Biochemist: The target is a DUF1659 domain-containing protein from Synergistales, possibly just one domain of it: MASYIPVQSRLNIRVQVGTDAEGKPVLANLNIRDIDPAATAEAIASVTQAIGSLLAYPVVDTYKIDTDELDTAA

The starting binder is an antibody Fv: VH: EVQLVESGGGLVQPGGSLRLSCAASGFTSGISWVHWVRQAPGKGLEWVAYIDPDLDQKYYADSVKGRFTISADTSKNTAYLQMNSLRAEDTAVYYCARLDIDLGKLSTGDPVSMYWGQGTLVTVSS VL: DIQMTQSPSSLSASVGDRVTITCRASQSINNNLAWYQQKPGKAPKLLIYSASILLSGVPSRFSGSRSGTDFTLTISSLQPEDFATYYCQQAYKPLATFGQGTKVEIK

Predicted structure:
Amino acid sequence: MASYIPVQSRLNIRVQVGTDAEGKPVLANLNIRDIDPAATAEAIASVTQAIGSLLAYPVVDTYKIDTDELDTAA
Amino acid sequence: EVQLVESGGGLVQPGGSLRLSCAASGFTSGISWVHWVRQAPGKGLEWVAYIDPDLDQKYYADSVKGRFTISADTSKNTAYLQMNSLRAEDTAVYYCARLDIDLGKLSTGDPVSMYWGQGTLVTVSS
Amino acid sequence: DIQMTQSPSSLSASVGDRVTITCRASQSINNNLAWYQQKPGKAPKLLIYSASILLSGVPSRFSGSRSGTDFTLTISSLQPEDFATYYCQQAYKPLATFGQGTKVEIK
Repeated sequence: MASYIPVQSRLNIRVQVGTDAEGKPVLANLNIRDIDPAATAEAIASVTQAIGSLLAYPVVDTYKIDTDELDTAA
Repeated sequence: EVQLVESGGGLVQPGGSLRLSCAASGFTSGISWVHWVRQAPGKGLEWVAYIDPDLDQKYYADSVKGRFTISADTSKNTAYLQMNSLRAEDTAVYYCARLDIDLGKLSTGDPVSMYWGQGTLVTVSS
Repeated sequence: DIQMTQSPSSLSASVGDRVTITCRASQSINNNLAWYQQKPGKAPKLLIYSASILLSGVPSRFSGSRSGTDFTLTISSLQPEDFATYYCQQAYKPLATFGQGTKVEIK
């Protein structure tokens, strides 16, 4: 029986760090690496909301990115 | 134990300089986000500066632009505020504040905390 | 810059009273507002982030809400330890700003 084995998980949070001369947002990627693969959407939402309301960055969107190894040995 | 400790305050003449430090210990997040906030005697809070060393972002209040420089040494987990051309209106208690995200609580708890130092007094007087 | 207009500047209340403090943002900031409590001689303490999310360990008598650009901090039943100055703060744009503060005093 095949399975996925978690290898790595991270958060990628896109934030606005400025505005260019035309008034368009300048974006950057805030990466929080080596997070628990079992991180809950509720906890990640709290992190996103804290960043957006306590740091100097509007948050555009947030991704949890998981890398899994396919185990075919079973 | 999580701690922030400000240092470097003191009495200085107008036009002088001081360097404030904000030493952090016990934090679990891999991201170092530091605000400097000041409070003049009997007055409200005024945001001064912000640094994110990971995104190489530094922001300053208009009242301090060109005179103050924020920096960080991530290997020492310490942020600095270099204050030049000091004026009487810069007299205040200076706090550093840091958002902490506890990566160990992302599956089981509430990962968000906010920490403030005790403050360091800067007095600019002749 | 985004200005935060906080009202009232001070109020007097008795233990057990319901207290309401307001901040108005000069432009839309979505939910990107925090509320802080400060007692004399102490550093500020975060109560609420993202307009309405209570920080862990903060008593449930504190709540926050938003209607458009108007934000409200409510203390449902004031306790002796709640006599303090309260500040709102936005950090939606790169330049963070605080409201002017609201001093809550014993009546």

How does it sit?

Structural biologist: Every structure and outcome here is computed, and nothing has been measured. Numbering runs sequentially along each chain, with H: for heavy, L: for light and no prefix for the target. CDR-H3 lies along the target's helix from Ala43 to Leu55, the light chain meets its far end, and CDR-H1 and CDR-H2 reach the neighbouring strands and Tyr57.

Biochemist: The first variant has H:W33M, H:L55W, H:L103W and H:M114L. H:Trp33 touches Leu30, Ile51 and Leu55; H:Leu55 touches Ala28, Leu30 and Tyr57; H:Leu103 meets Ile32; H:Met114 grazes Leu54. Is it likely to be stickier?

Structural biologist: No, it is predicted to be less sticky. Both new tryptophans reach further residues, but H:Met33 and H:Trp55 lose Leu30, and H:His35 and H:Tyr50 slip off the target's Leu55. The added reach probably cannot offset that looser hydrophobic centre.

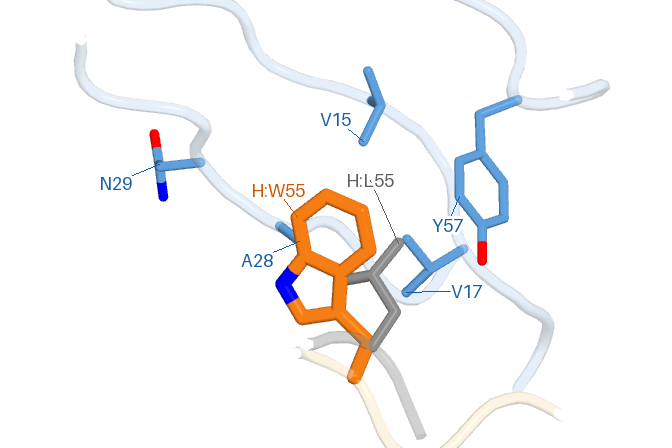
H:L55W near Val15, Val17, Ala28 and Tyr57, with the old binder overlaid on the new pose, the old side chain gray, the new orange and target residues blue. Dashes in these pictures mark polar contacts in a single prediction; a bond that most other predictions lack is treated as absent in the text.

Biochemist: Next come H:L55N, L:Y49S and L:Y92W. Framework residue L:Tyr49 covers Gln49, Ala50 and Leu54, and L:Tyr92 in CDR-L3 touches Pro58. Is predicted binding worse or better?

Structural biologist: Far worse, with no reliable placement on the target. Small polar residues plausibly leave two hydrophobic patches poorly covered.

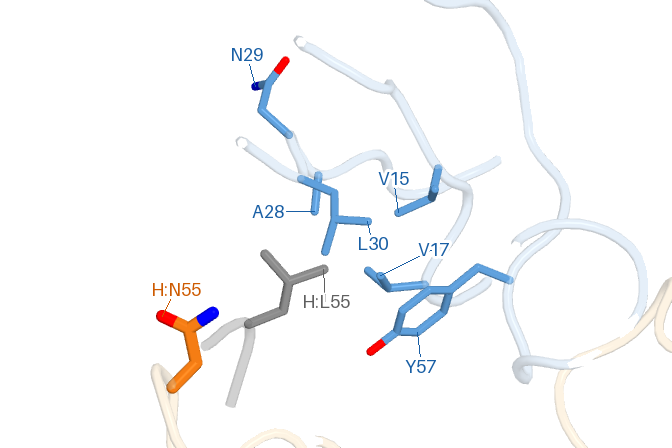
H:L55N near Ala28, Leu30 and Tyr57, overlaid on the earlier pose.

Biochemist: H:Tyr59 touches Ala56 and hydrogen-bonds to Val17's backbone. In CDR-H3, H:Leu99 contacts Ala50, Ile51 and Leu55, and H:Ile101 contacts Val47 and Ile51. How do H:Y59W, H:L99I and H:I101L affect recognition?

Structural biologist: Predicted recognition suffers greatly. H:Trp59 loses the hydrogen bond, H:Ile99 touches only Leu54, and H:Leu101 only Ile51. Leucine and isoleucine are isomers, so branching may matter against this helix.

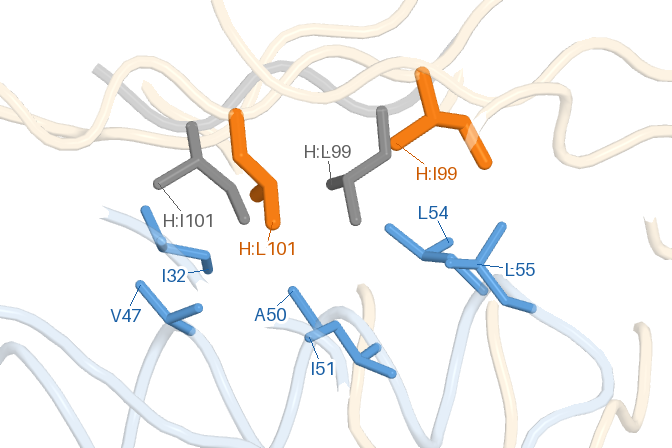
H:L99I and H:I101L beside Val47, Ala50, Ile51, Leu54 and Leu55.

Biochemist: H:Tyr50 lies against the target's Leu55 through Tyr57, hydrogen-bonding to the latter. H:Leu106 touches Ile35 and Ala39 and pairs backbones with Thr40, while L:Asn31 skims Ser53. Do H:Y50N, H:L106V, L:N31I and L:Y92K reduce binding?

Structural biologist: Yes, the predicted drop is large. H:Asn50 and H:Val106 make no lasting contact, the light-chain replacements only brush the target, and H:His35 loses its hydrogen bond to Leu54's backbone. The shorter heavy-chain residues probably cannot reach.

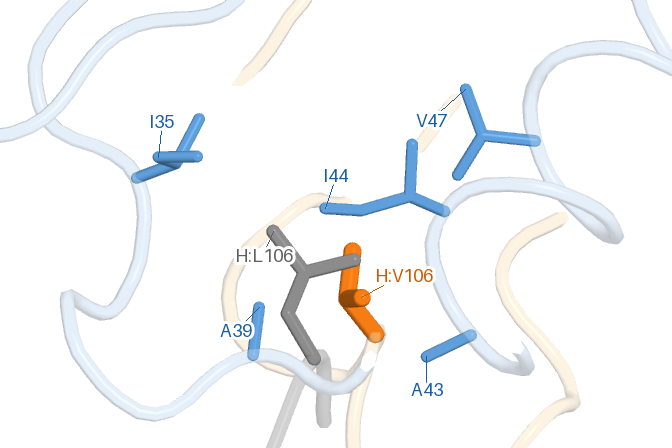
H:L106V near Ile35, Ala39 and Ala43.

Biochemist: L:Ile53 in CDR-L2 rests on Gln49. Is binding impaired by L:I53L with H:I101F, H:L106N and L:Y49S?

Structural biologist: Yes, severely, in the prediction. L:Leu53 keeps Gln49 and H:Phe101 adds Ile32, but H:Asn106 disengages and L:Ser49 retains only Leu54. Lost hydrophobic cover is again the likely cost.

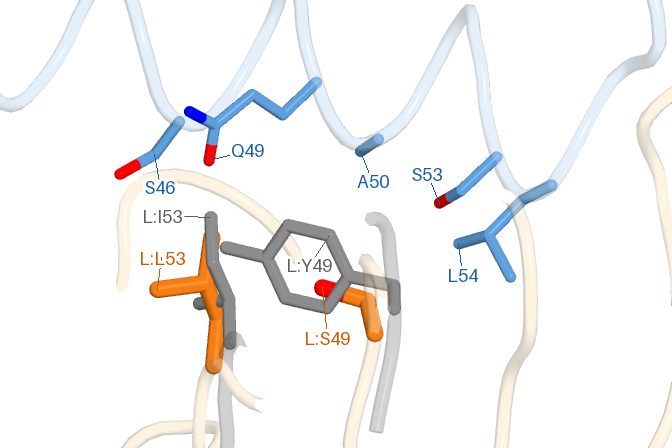
L:Y49S and L:I53L beside Gln49, Ala50 and Leu54.

Biochemist: H:Val112 touches Ser46 and Ala50. Do H:L99Y, H:V112I, L:Y49F and L:Y92F gain or lose affinity?

Structural biologist: They lose a great deal of predicted affinity, and the complex has no dependable arrangement. Tyrosine at H:99 might crowd the helix, but there are no contacts to confirm that.

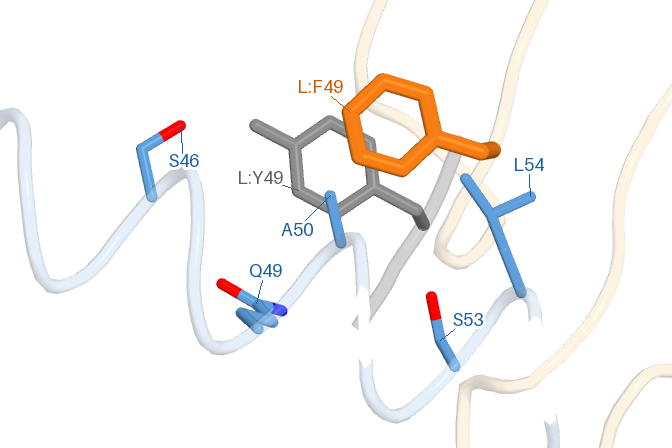
L:Y49F near Gln49, Ala50 and Leu54.

Biochemist: At positions we have already met, are H:L55N, H:V112N, L:N31D and L:Y49L likely to make it stickier?

Structural biologist: No, it is predicted to be far less sticky, again without a trustworthy pose. Asparagine probably suits neither the Leu30 patch nor Ala50, though no mutation is isolated.

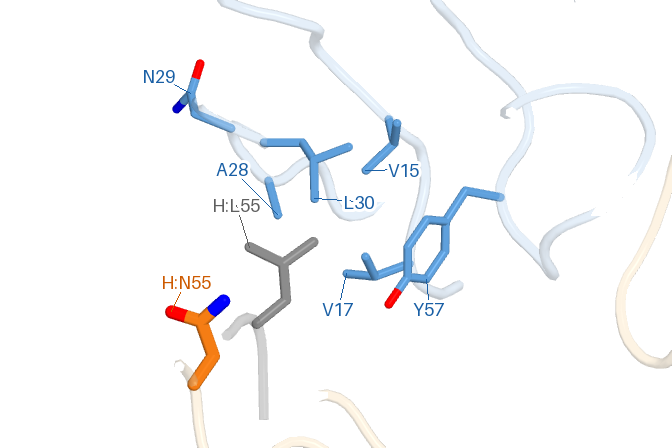
H:L55N near Ala28, Leu30 and Tyr57, superposed on the earlier pose.

Biochemist: H:Ile31 in CDR-H1 touches Ile32. In CDR-L3, L:Pro94 grazes Ala56 and L:Leu95 has no regular partner. Is predicted binding worse or better with H:I31L, L:P94M and L:L95R?

Structural biologist: Better, so this becomes the parent sequence. H:Leu31 keeps Ile32, and L:Arg95 just brushes Ala56. L:Met94 reaches Val17 and Gly18 and forms a backbone hydrogen bond with Ala56. Methionine offers length and the backbone NH that proline lacks, which plausibly contributes.

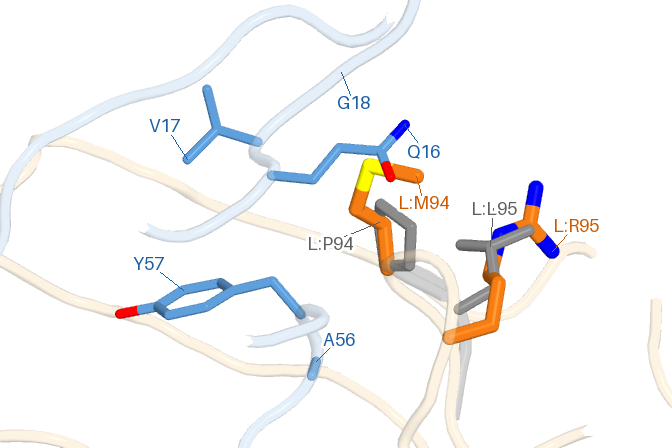
L:P94M and L:L95R near Val17, Gly18 and Ala56.

Biochemist: H:Gln57 touches Val17, and L:Ala96 has no steady partner. What do H:Q57R and L:A96L, with H:L31H and H:W33F, do to recognition?

Structural biologist: Predicted recognition improves, and all four join the parent sequence. H:His31 and H:Arg57 keep the same partners, while H:Phe33 holds Leu30 and Leu55. L:Leu96 reaches Leu54 and Ala56, perhaps filling space that alanine leaves empty. H:Tyr50 switches its hydrogen bond to Leu55's backbone.

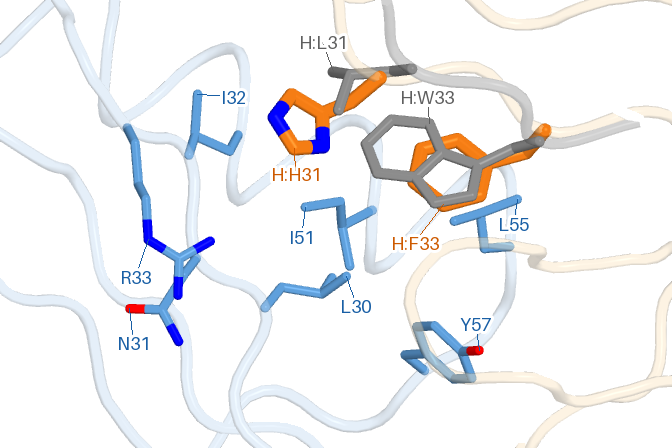
H:W33F and H:L31H near Leu30, Ile32, Ile51 and Leu55.

Biochemist: H:Ser107 hydrogen-bonds to Asp36 and touches Ala38; L:Ser50 touches Gln49 and bonds to Ser53 through its backbone. Do H:S107T and L:S50N, with H:L55Y and L:Y49H, reduce binding?

Structural biologist: Yes, predicted binding falls. L:Asn50 keeps its contacts, and L:His49 and H:Tyr55 add hydrogen bonds to Ser53 and Asn31's backbone. However, H:Thr107 loses the Asp36 bond, and H:Tyr55 loses Ala28 and Tyr57. H:Asp52 also lets go of Tyr57, possibly because the new ring disturbs CDR-H2.

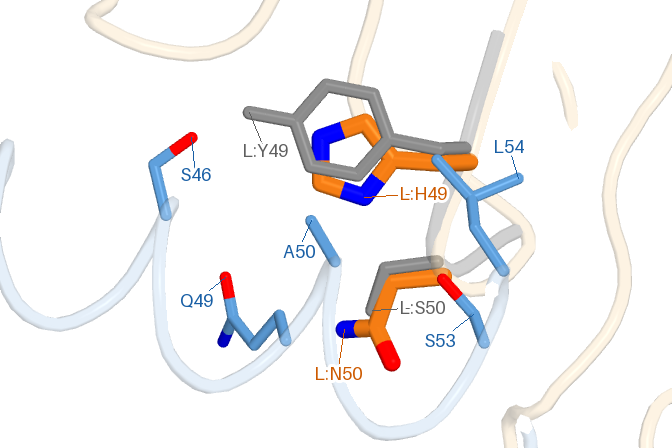
L:Y49H and L:S50N beside Gln49, Ala50, Ser53 and Leu54.

Biochemist: In the parent sequence, H:Asp52 hydrogen-bonds to Tyr57. Is binding impaired by H:D52N with H:H31F, H:L55I and L:L96Y?

Structural biologist: Yes, it is predicted to be badly impaired. H:Ile55 keeps leucine's partners and H:Phe31 shifts to Leu30 and Ile51, but H:Asn52 hardly meets Tyr57. L:Tyr96 bonds to Leu54's backbone, while H:His35 and H:Tyr50 lose their bonds to the target's backbone. The bulky ring may be displacing them.

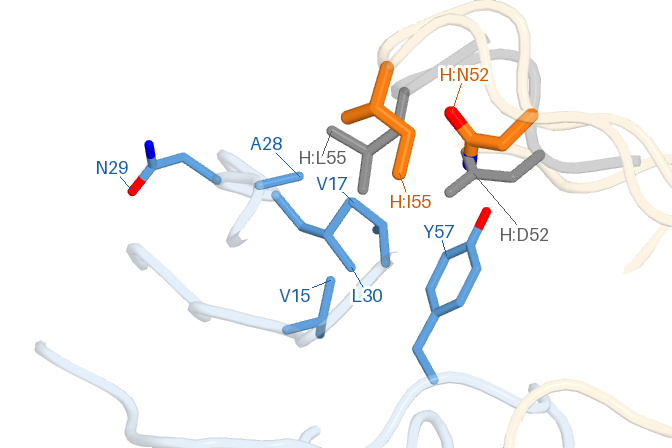
H:L55I and H:D52N near Ala28, Leu30 and Tyr57.

Biochemist: H:Asp110 only skims Ser46. Does pairing H:D110N with H:D52N and H:L55I gain or lose affinity?

Structural biologist: Predicted affinity drops sharply. Yet H:Asn52 bonds to Tyr57, H:Ile55 keeps its partners, and H:Asn110 still skims Ser46. The small shifts elsewhere do not explain so large a loss.

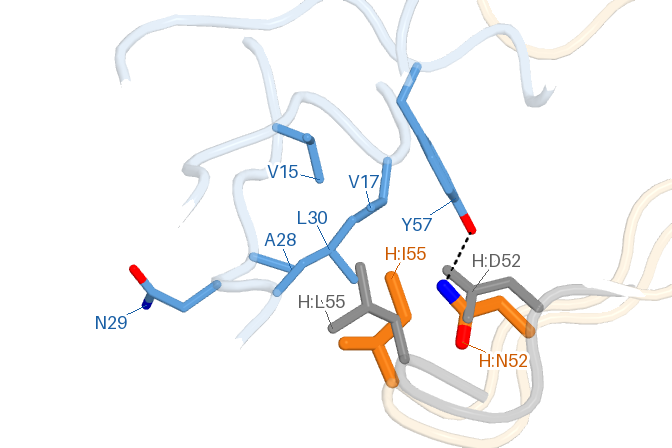
H:L55I and H:D52N beside Ala28, Leu30 and Tyr57.

Biochemist: H:Asp100, H:Ser113 and H:Met114 in CDR-H3 have no lasting target contact, while L:Ala91 now touches Ser53 and Ala56. Are H:D100Y, H:S113E, H:M114F and L:A91G likely to make it stickier?

Structural biologist: Yes, it is predicted to be stickier, and this becomes the parent sequence. H:Phe114 settles against Leu54, H:Leu99 regains Ala50, and L:Gly91 only grazes Ala56. The ring may cover Leu54 better, though H:Tyr100 and H:Glu113, still without target partners, could act through loop shape.

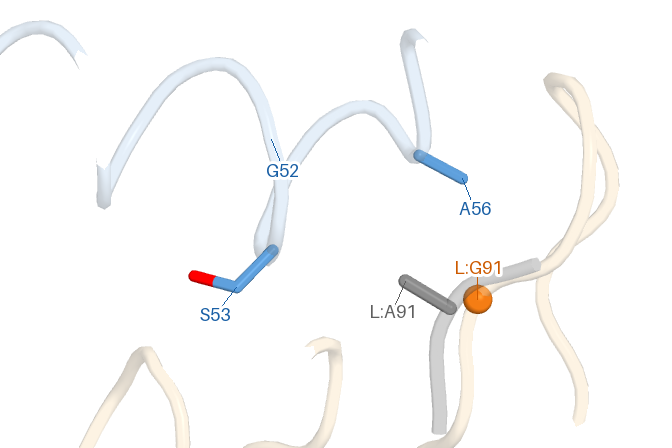
L:A91G near Gly52, Ser53 and Ala56.

Biochemist: L:Asn32 in CDR-L1 now touches Ser53, and L:Leu96 touches Ala56. Is predicted binding worse or better with H:D110E, L:N32D, L:S50T and L:L96V?

Structural biologist: Worse. L:Thr50 adds hydrogen bonds and L:Asp32 adds Gly52, but L:Val96 withdraws from Ala56, H:Glu110 finds no partner, and H:Phe33 loses Ile51. Exposed hydrogen bonds compete with water and may not repay the lost packing.

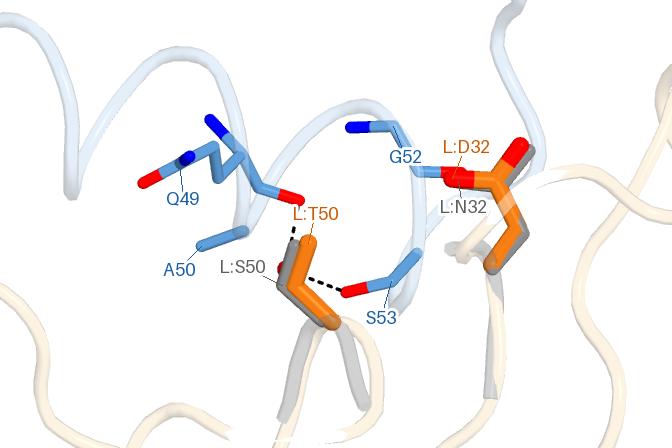
L:S50T and L:N32D beside Gln49, Gly52 and Ser53.

Biochemist: Returning to the CDR-H3 residues by Ile32 through Thr40, how do H:L103V, H:L106F and H:S107E, with L:Y49I, affect recognition?

Structural biologist: Predicted recognition looks essentially the same, so the parent sequence stays. H:Val103 moves to Ile35, and L:Ile49 keeps tyrosine's partners. H:Phe106 retains the Thr40 bond and extends to Leu11, Ile32, Ala43, Ile44 and Val47. H:Glu107 puts negative charge beside Asp36, which may cancel any benefit.

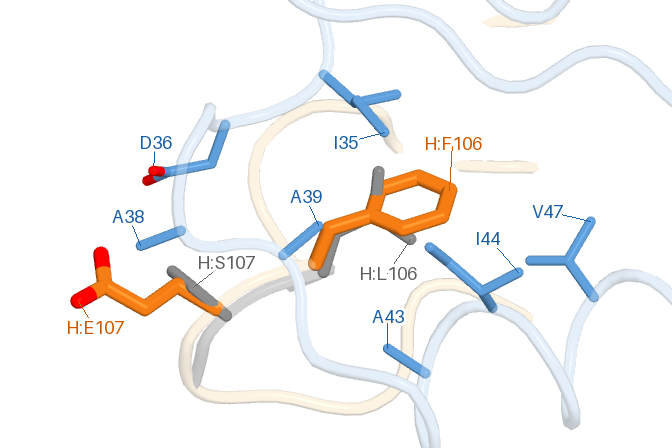
H:L106F and H:S107E near Ile35, Asp36, Ala39, Ile44 and Val47.

Biochemist: H:Asp52 still bonds to Tyr57, and H:Leu55 touches Ala28 and Leu30. Do H:D52N, H:L55I and L:N32A reduce binding?

Structural biologist: Yes, greatly, by prediction. H:Asn52 loses the bond, H:Ile55 trades Ala28 for Tyr57, and L:Ala32 scarcely reaches Ser53. The heavy-chain pair recurs in large losses with different companions, so I suspect it, but cannot separate its two mutations.

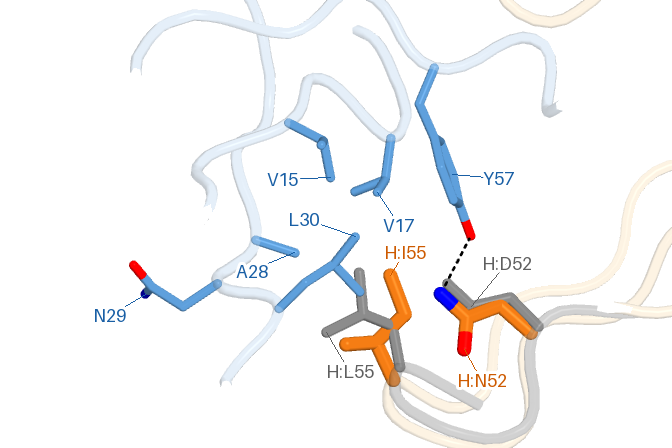
H:L55I and H:D52N close to Ala28, Leu30 and Tyr57.

Biochemist: H:His31 touches Ile32; H:Phe33 touches Leu30, Ile51 and Leu55; L:Met94 and L:Leu96 both engage Ala56. Is binding impaired by the reversions H:H31I, H:F33W, L:M94P and L:L96A?

Structural biologist: Yes, predicted binding is impaired. H:Ile31 keeps Ile32, but H:Trp33 misses Leu30 and L:Ala96 loses contact. The backbone bonds from L:93 and L:94 to Ala56 disappear, supporting a role for CDR-L3 without proving it.

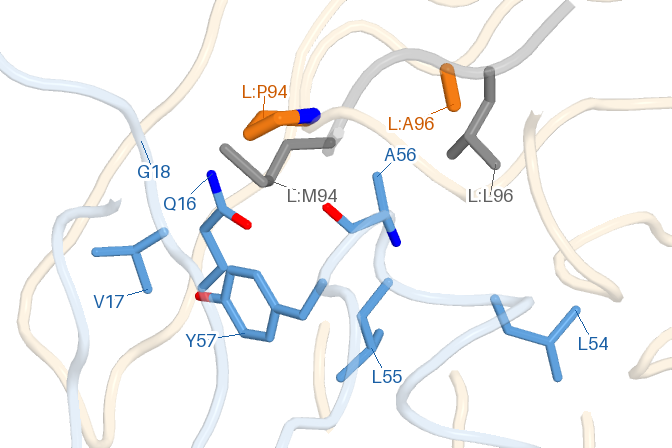
L:M94P and L:L96A near Val17, Ala56 and Tyr57.

Biochemist: Which design is best overall?

Structural biologist: The current parent sequence, predicted to bind far better than the start, with a confidently modelled interface: VH: EVQLVESGGGLVQPGGSLRLSCAASGFTSGHSFVHWVRQAPGKGLEWVAYIDPDLDRKYYADSVKGRFTISADTSKNTAYLQMNSLRAEDTAVYYCARLYIDLGKLSTGDPVEFYWGQGTLVTVSS VL: DIQMTQSPSSLSASVGDRVTITCRASQSINNNLAWYQQKPGKAPKLLIYSASILLSGVPSRFSGSRSGTDFTLTISSLQPEDFATYYCQQGYKMRLTFGQGTKVEIK

It carries H:I31H, H:W33F, H:Q57R, H:D100Y, H:S113E, H:M114F, L:A91G, L:P94M, L:L95R and L:A96L.

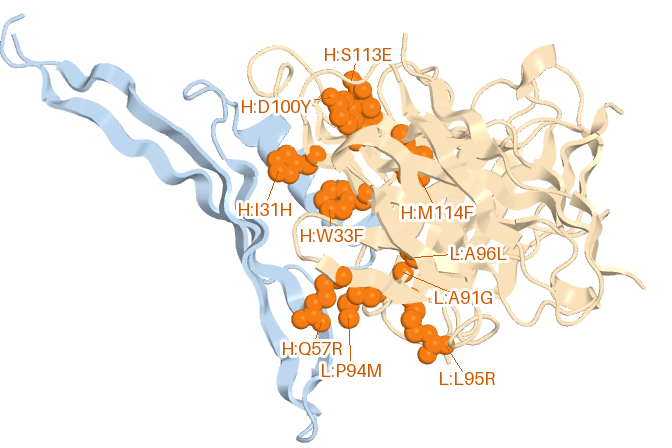
The whole final complex, with the target pale blue, the binder pale orange and side chains that differ from the start as orange spheres.

Biochemist: What does this target want from a binder?

Structural biologist: The predictions favor close hydrophobic cover of its helix and the Leu30 patch, though the mutations came in groups, so individual roles are inferred. That means leucine at H:55 and H:99, isoleucine at H:101, valine at H:112 and phenylalanine at H:33 and H:114. H:106 appears to need leucine or phenylalanine, and L:49 tyrosine or perhaps isoleucine.

They also favor hydrogen bonds to the target's backbone from H:His35, H:Tyr50 and H:Tyr59, with H:Asp52 holding Tyr57. In CDR-L3, methionine at L:94 and leucine at L:96 suit Ala56 and its surroundings.

They disfavor small or polar replacements on the hydrophobic patches, proline at L:94, H:D52N together with H:L55I, and possibly negative charge beside Asp36. Extra contacts alone do not reliably improve predicted binding, especially when established ones are displaced.